Side-chain swaps in a nanobody against a Vibrio barstar family protein

The nanobody covers a surface near the N terminus of its target, a barstar family protein from Vibrio. The surface comprises a strand, the loop that follows it and a helix, and mixes hydrophobic side chains with polar and acidic ones.

Target sequence: MRIDLIMIENENQLHELMANCFGFPDFYGKNWDAFWDCLCDPGLRNSDLPQVIEFVGSSHLKSTLPESFESLKGCFDGLSREFPNIGTRVDWN

Starting nanobody: QLQLVESGGGLVQAGGSMRLSCAASRNIATFISGWHRQAPGKQRELVAKIDGTDTVYADSVKGRFTISRDNTKNTVYLQMNSLKVEDTAVYYCAAFSLRVGQTYWGQGTQVTVSS

This is the structural model for those sequences.
């Protein structure tokens, strides 16, 4: 799955994009604790995580929303570390 | 599938004005729309974005360029005033879907500002 970040300007848009791409529920709270819960619990997602996620435009997000970038990346790094059986690889381009 | 077609480019004298148009093949009201430009030998750069009524401009064009959108015509505009030789570039229309995380690009239109 390829996700383009170059047009994201605020954290609300970033959470909306994540929810749409990964099938988060309508009650998704648009915060990083909610993001982590939805990543780790297949019962909270309407779809499986893809085997490969390519984020394109990561340097734009890091420059524009540095704290949001670190939170997003930290969640995926934590997913790989704590739930390796999910097997999702993330590329930051 | 979304197709974008730019028009309105050409040759203009410095200090002049030009209006670019971008026609979308379908409704783009829910898209983030924008204009980027690429001068010869340079990287493509943001010029302007519009999301609903919210606009963002590159510092180099603030006060001179205005982005607007007519959702009834599925068209995005860039009004360029007080043009400078440095504004010479290929201008690309862009539309971004928050639903799928994809950016759609037009073919580009050449803008040449002569002194």
């Amino acid at each position: 799955m390829r996700i383009d970040l170059i047009m994201i300007e605020n954290e609300n848009q970033l959470h909306e994009l994540m929810a749409n791409c990964f099938g988060f529920p309508d009650f998704y709270g648009k915060n990083w604790d909610a993001f982590w819960d939805c990543l780790c619990d297949p019962g909270l997602r309407n779809s499986d995580l893809p085997q490969v996620i390519e984020f394109v435009g990561s340097s734009h997000l890091k420059s524009t929303l540095p704290e949001s970038f670190e939170s997003l990346k930290g969640c995926f790094d934590g997913l790989s570390r704590e739930f390796p059986n999910i097997g999702t690889r993330v590329d930051w381009n | 599938q979304l197709q974008l077609v730019e028009s309105g480019g050409g040759l203009v004298q410095a200090g002049g004005s030009m209006r670019l148009s971008c026609a979308a093949s379908r409704n783009i009201a829910t898209f983030i729309s924008g204009w980027h430009r690429q001068a010869p030998g340079k990287q493509r750069e943001l010029v302007a974005k519009i999301d609903g009524t919210d606009t963002v401009y590159a510092d180099s064009v603030k006060g001179r360029f205005t982005i607007s959108r007519d959702n009834t015509k599925n068209t995005v505009y860039l009004q360029m005033n007080s043009l400078k030789v440095e504004d010479t570039a290929v201008y690309y229309c862009a539309a971004f879907s928050l639903r799928v995380g994809q950016t759609y690009w037009g073919q580009g239109t050449q803008v040449t500002v002569s002194s």

Residues are numbered sequentially along each chain, not by an antibody scheme. All structures and effects on binding described here are computed predictions, not laboratory measurements.

1. Taken on its own, Thr30→Asn is predicted to be about neutral for binding. Neither side chain at this CDR1 position makes a lasting contact with the target, and the starting design is retained.

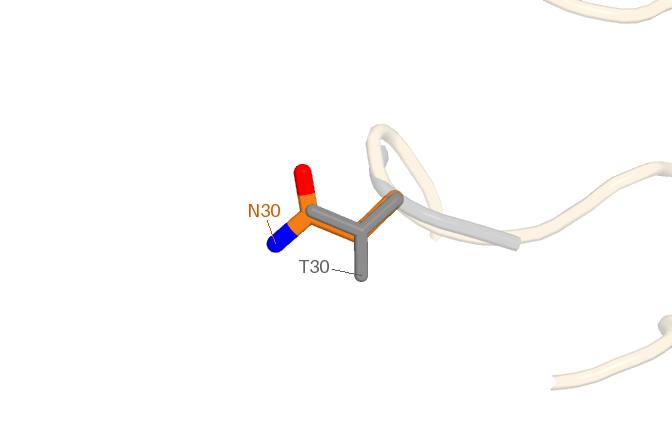
Thr30→Asn, with the old side chain gray and the new one orange; target residues, blue in other close-ups, are too distant to be drawn. Each close-up shows one of several predicted models, with close polar atoms joined by dashes; only those that persist from model to model count as bonds in the text.

2. Val100→Thr gives a better predicted binder than the starting design and is carried forward. Both residues, in CDR3, only graze target Arg2 and Cys21, while binder Lys49 loses its hydrogen bond to the backbone of target Ile6. These contacts do not explain the gain.

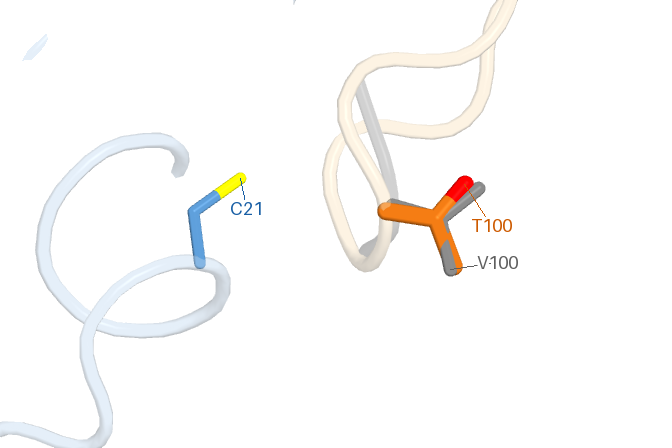
Val100→Thr beside target Cys21.

3. Leu98→His is classed as strongly affinity-reducing in the prediction and is dropped. Leu98, in CDR3, rests against Gln13 and Leu17 of the target helix, and its backbone hydrogen-bonds to target Asn20. The candidate cannot be placed reliably on the target, possibly because a polar ring substitutes poorly for aliphatic packing.

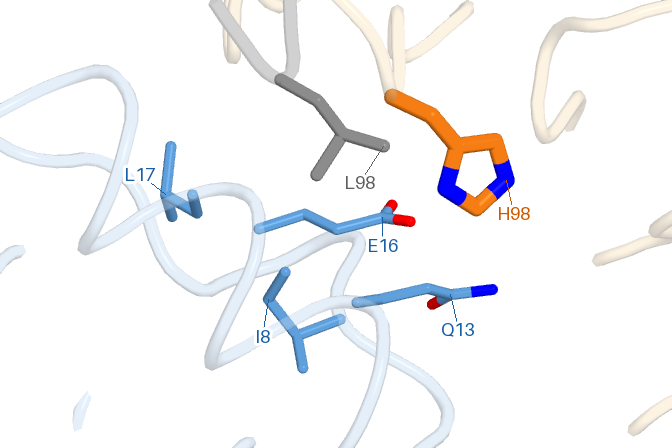
Leu98→His with target Ile8, Gln13, Glu16 and Leu17.

4. If Leu98→Tyr goes ahead, the best design so far is expected to remain much the better binder, so leucine stays. Again no dependable complex emerges. The two ring substitutions together suggest that the surface around target Gln13 and Leu17 suits the shape of leucine.

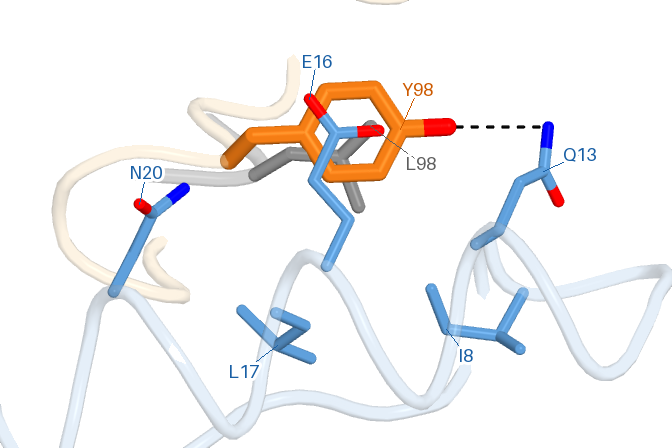
Leu98→Tyr with target Ile8, Gln13, Glu16, Leu17 and Asn20.

5. When Lys49→Asn is applied, predicted binding goes up, and the swap is kept. Lys49, in CDR2, lies against target Met7 and Glu9 and forms a salt bridge with the latter. Asparagine hydrogen-bonds to Glu9 instead, and binder Ala94 gains contact with Met7. The shorter side chain may let the target loop settle closer, outweighing the lost charge pair.

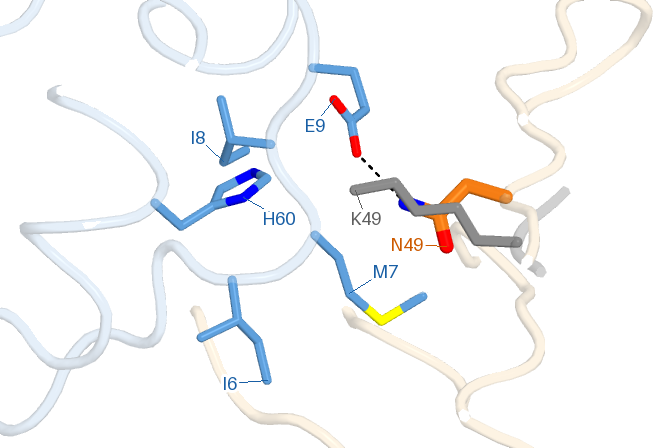
Lys49→Asn with target Ile6, Met7, Ile8, Glu9 and His60.

6. With Thr103→Val, modelled affinity falls, and threonine is retained. Thr103, in CDR3, hydrogen-bonds to target Asp4 through both side chain and backbone, whereas valine only rests against it. The two residues are similar in shape, so the lost bonds are the likely cost in this design.

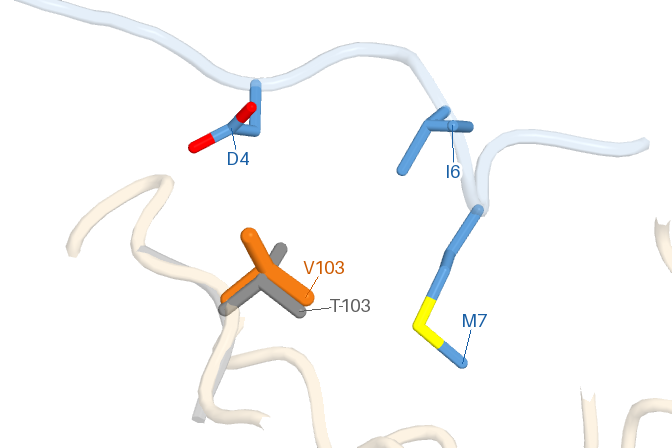
Thr103→Val with target Asp4, Ile6 and Met7.

7. On its own, Phe96→Asn is predicted to favor binding strongly and is carried forward. Phe96, in CDR3, contacts target Asp4, Met7, Ile8 and Leu17; asparagine keeps the Met7 contact and hydrogen-bonds to the Asp4 backbone. Binder His36 now meets Met7, binder Leu46 meets target Glu9, and binder Asn49 trades its bond to Glu9 for one to the Met7 backbone. Target Gln13 loses its hydrogen bond with binder Asp51 and its packing with binder Leu98. Removing the bulky ring seems to let the whole interface reseat.

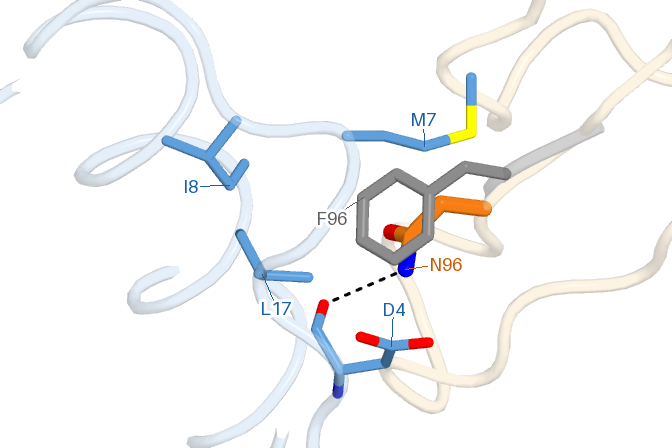
Phe96→Asn with target Asp4, Met7, Ile8 and Leu17.

8. Asn49→Lys gives a far poorer predicted binder than the best design so far and is discarded. Asn49 hydrogen-bonds to target Gln13 and the Met7 backbone, while the lysine candidate has no well-defined binding mode. Lysine was accommodated alongside binder Phe96, so the reseated interface may lack room for it.

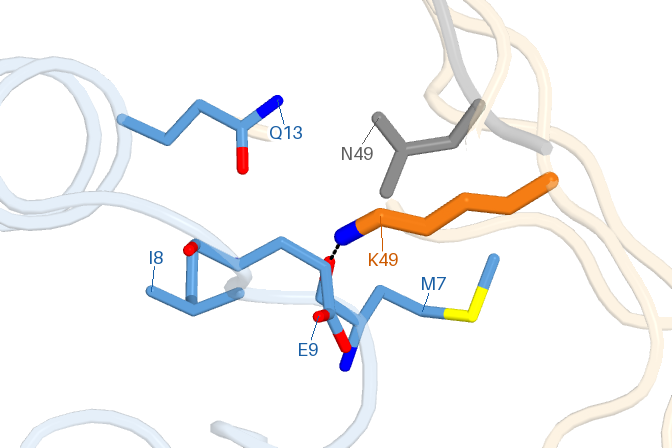
Asn49→Lys with target Met7, Ile8, Glu9 and Gln13.

9. Ala95→Pro is computed to be strongly affinity-reducing and is not kept. Ala95, in CDR3, only brushes target Met7, yet with proline the placement of the nanobody becomes uncertain. Proline lacks an amide hydrogen and restricts the backbone, which could distort the base of the loop.

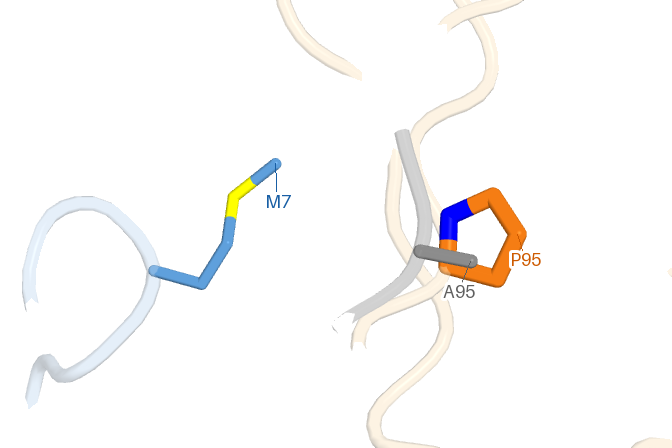
Ala95→Pro beside target Met7.

10. If Thr103→Ile is made, the best design so far is predicted to bind far better than the candidate, and it stands. Isoleucine touches target Asp4, Ile6 and Met7 as threonine does, but loses the hydrogen bond to Asp4. Extra nonpolar bulk beside the carboxylate may add to the penalty.

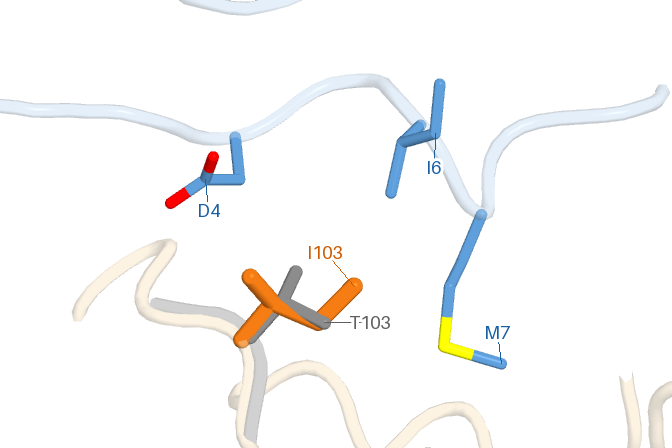
Thr103→Ile with target Asp4, Ile6 and Met7.

11. When Gly101→Leu is applied, predicted binding drops sharply, so glycine stays. Gly101, in CDR3, forms a backbone-to-backbone hydrogen bond with Asp4 of the target strand. The candidate yields no trustworthy complex, perhaps because a side chain obstructs this close approach or disfavors the loop conformation it needs.

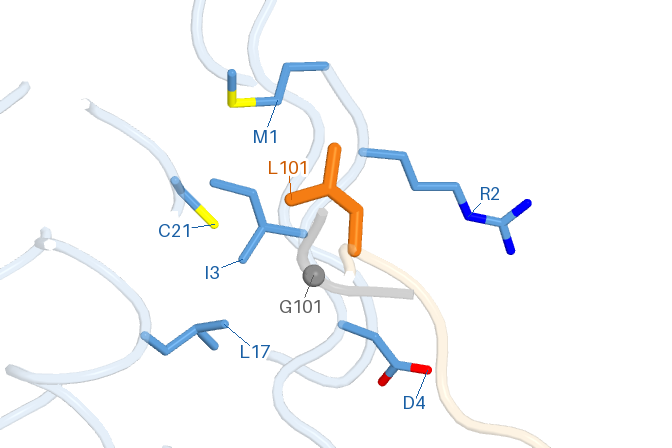
Gly101→Leu with target Met1 to Asp4, Leu17 and Cys21.

12. With Asn96→Leu, computed affinity rises, and the swap is carried forward. Leucine gives up the hydrogen bond to the target Asp4 backbone but extends the packing from target Met7 to Ile8 and Leu17. It plausibly fills this hydrophobic patch more fully than asparagine without the bulk of phenylalanine.

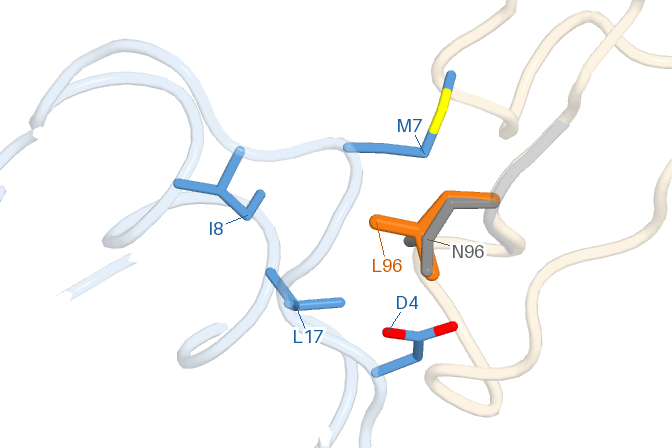
Asn96→Leu with target Asp4, Met7, Ile8 and Leu17.

13. Taken alone, Thr103→His is predicted to disfavor binding strongly and is dropped. Histidine still touches and hydrogen-bonds to target Asp4 but loses contact with target Ile6. A bond to Asp4 is therefore not sufficient, and the ring is probably too large for the site.

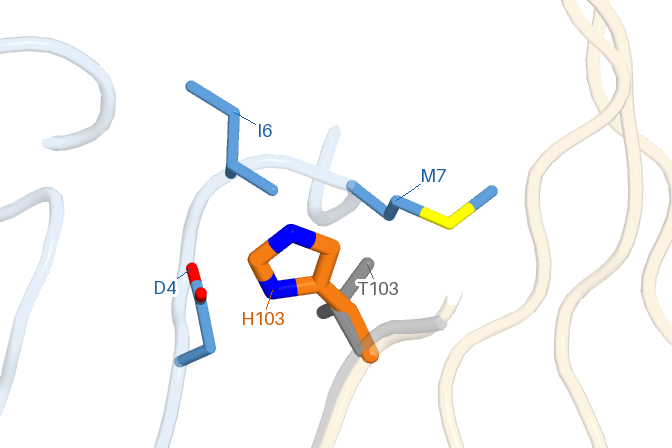
Thr103→His with target Asp4, Ile6 and Met7.

14. Arg99→Gln gives a binder expected to be on par with the best design so far, which keeps arginine. Either CDR3 residue only skims target Asn20 and Cys21, so the positive charge seems to contribute little.

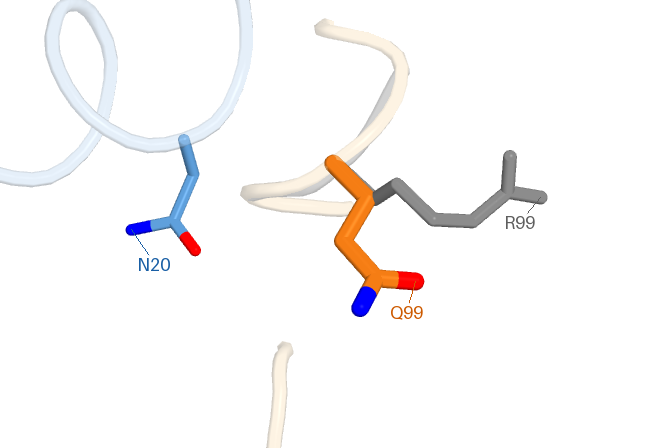
Arg99→Gln beside target Asn20.

15. Ser33→Leu is classed as about affinity-neutral in the prediction and is not adopted. This CDR1 position makes only marginal contact with target Met7 in either form. Binder Asp51 gains packing against target Gln13, with no evident benefit.

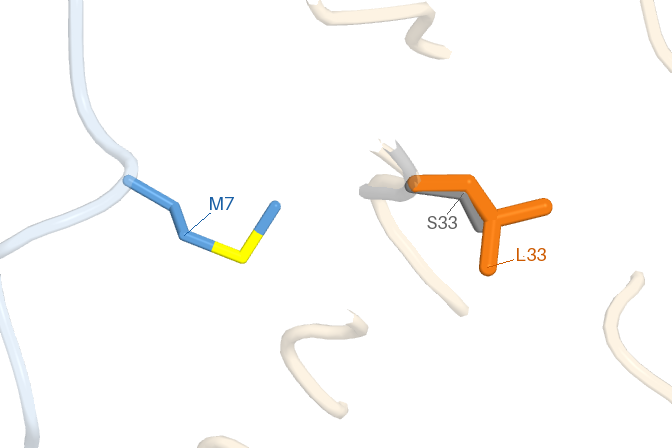
Ser33→Leu beside target Met7.

16. If Asn49→Lys is made, now alongside binder Leu96, the best design so far is expected to remain by far the better binder, and it is retained. Asparagine again bonds to target Gln13 and the Met7 backbone, while lysine leaves the complex unresolved. Restoring hydrophobic packing at position 96 apparently does not make the long, charged side chain acceptable.

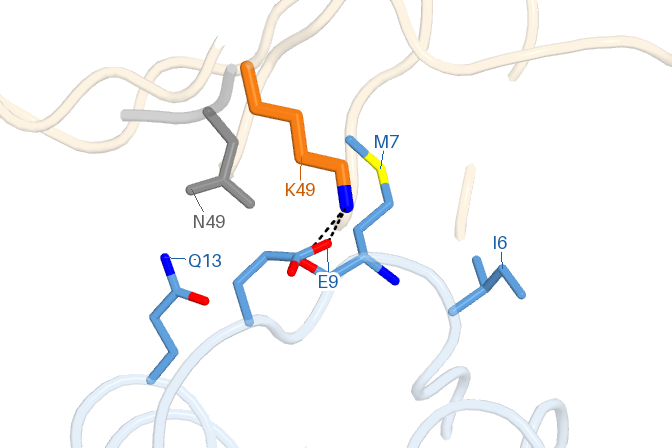
Asn49→Lys with target Ile6, Met7, Glu9 and Gln13.

17. When Thr103→Val is applied to the Leu96 design, predicted binding stays about flat, and threonine is kept. Valine loses the hydrogen bond to target Asp4 but still lies against it, and touches target Met7 in place of Ile6. That packing, absent in candidate 6, may offset the lost bond.

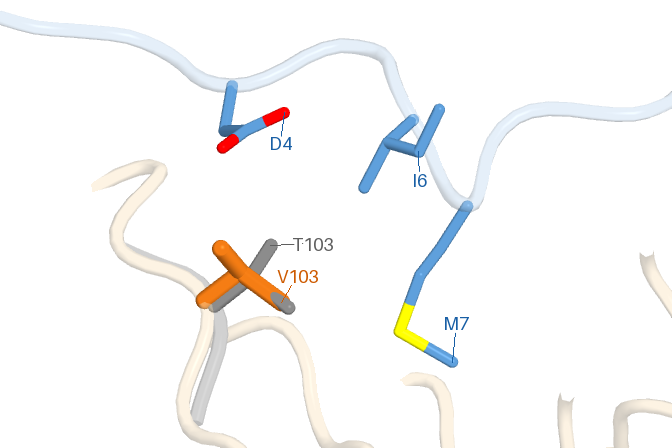
Thr103→Val with target Asp4, Ile6 and Met7.

The best design overall is candidate 12, which differs from the start by Lys49→Asn, Phe96→Leu (by way of asparagine) and Val100→Thr. It is predicted to bind far better than the starting nanobody, and its interface is modelled with confidence.

Final nanobody: QLQLVESGGGLVQAGGSMRLSCAASRNIATFISGWHRQAPGKQRELVANIDGTDTVYADSVKGRFTISRDNTKNTVYLQMNSLKVEDTAVYYCAALSLRTGQTYWGQGTQVTVSS

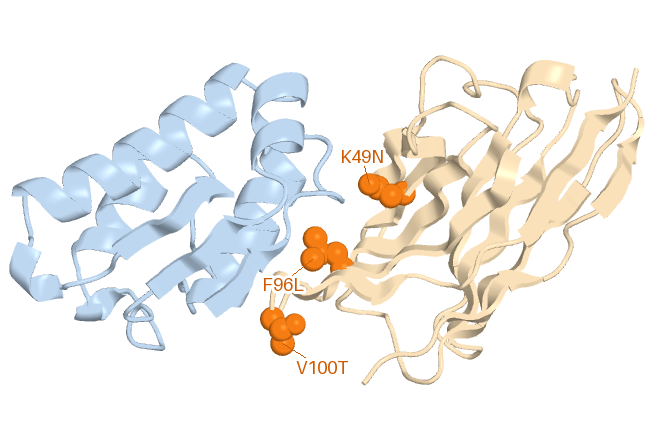
The final complex, with the target pale blue, the binder pale orange and the side chains that differ from the start as orange spheres.

The predictions favor a binder that covers the target's hydrophobic patch with medium-sized aliphatic side chains. Binder Leu96 meets target Met7, Ile8 and Leu17, and is preferred to asparagine, itself much preferred to phenylalanine. Binder Leu98 lies along target Glu16, Leu17 and Asn20. The target loop is best met by a short, neutral amide at binder position 49, bonding to the Met7 backbone and nearby Gln13.

Along the target strand, the predictions favor binder Gly101 for backbone pairing with Asp4 and a small residue at 103, where threonine is the most dependable and valine matches it only in the final setting. Threonine is also favored at 100, for reasons the contacts leave unclear. The binder residues to avoid are lysine at 49, proline at 95, phenylalanine at 96, histidine or tyrosine at 98, leucine at 101, and isoleucine or histidine at 103.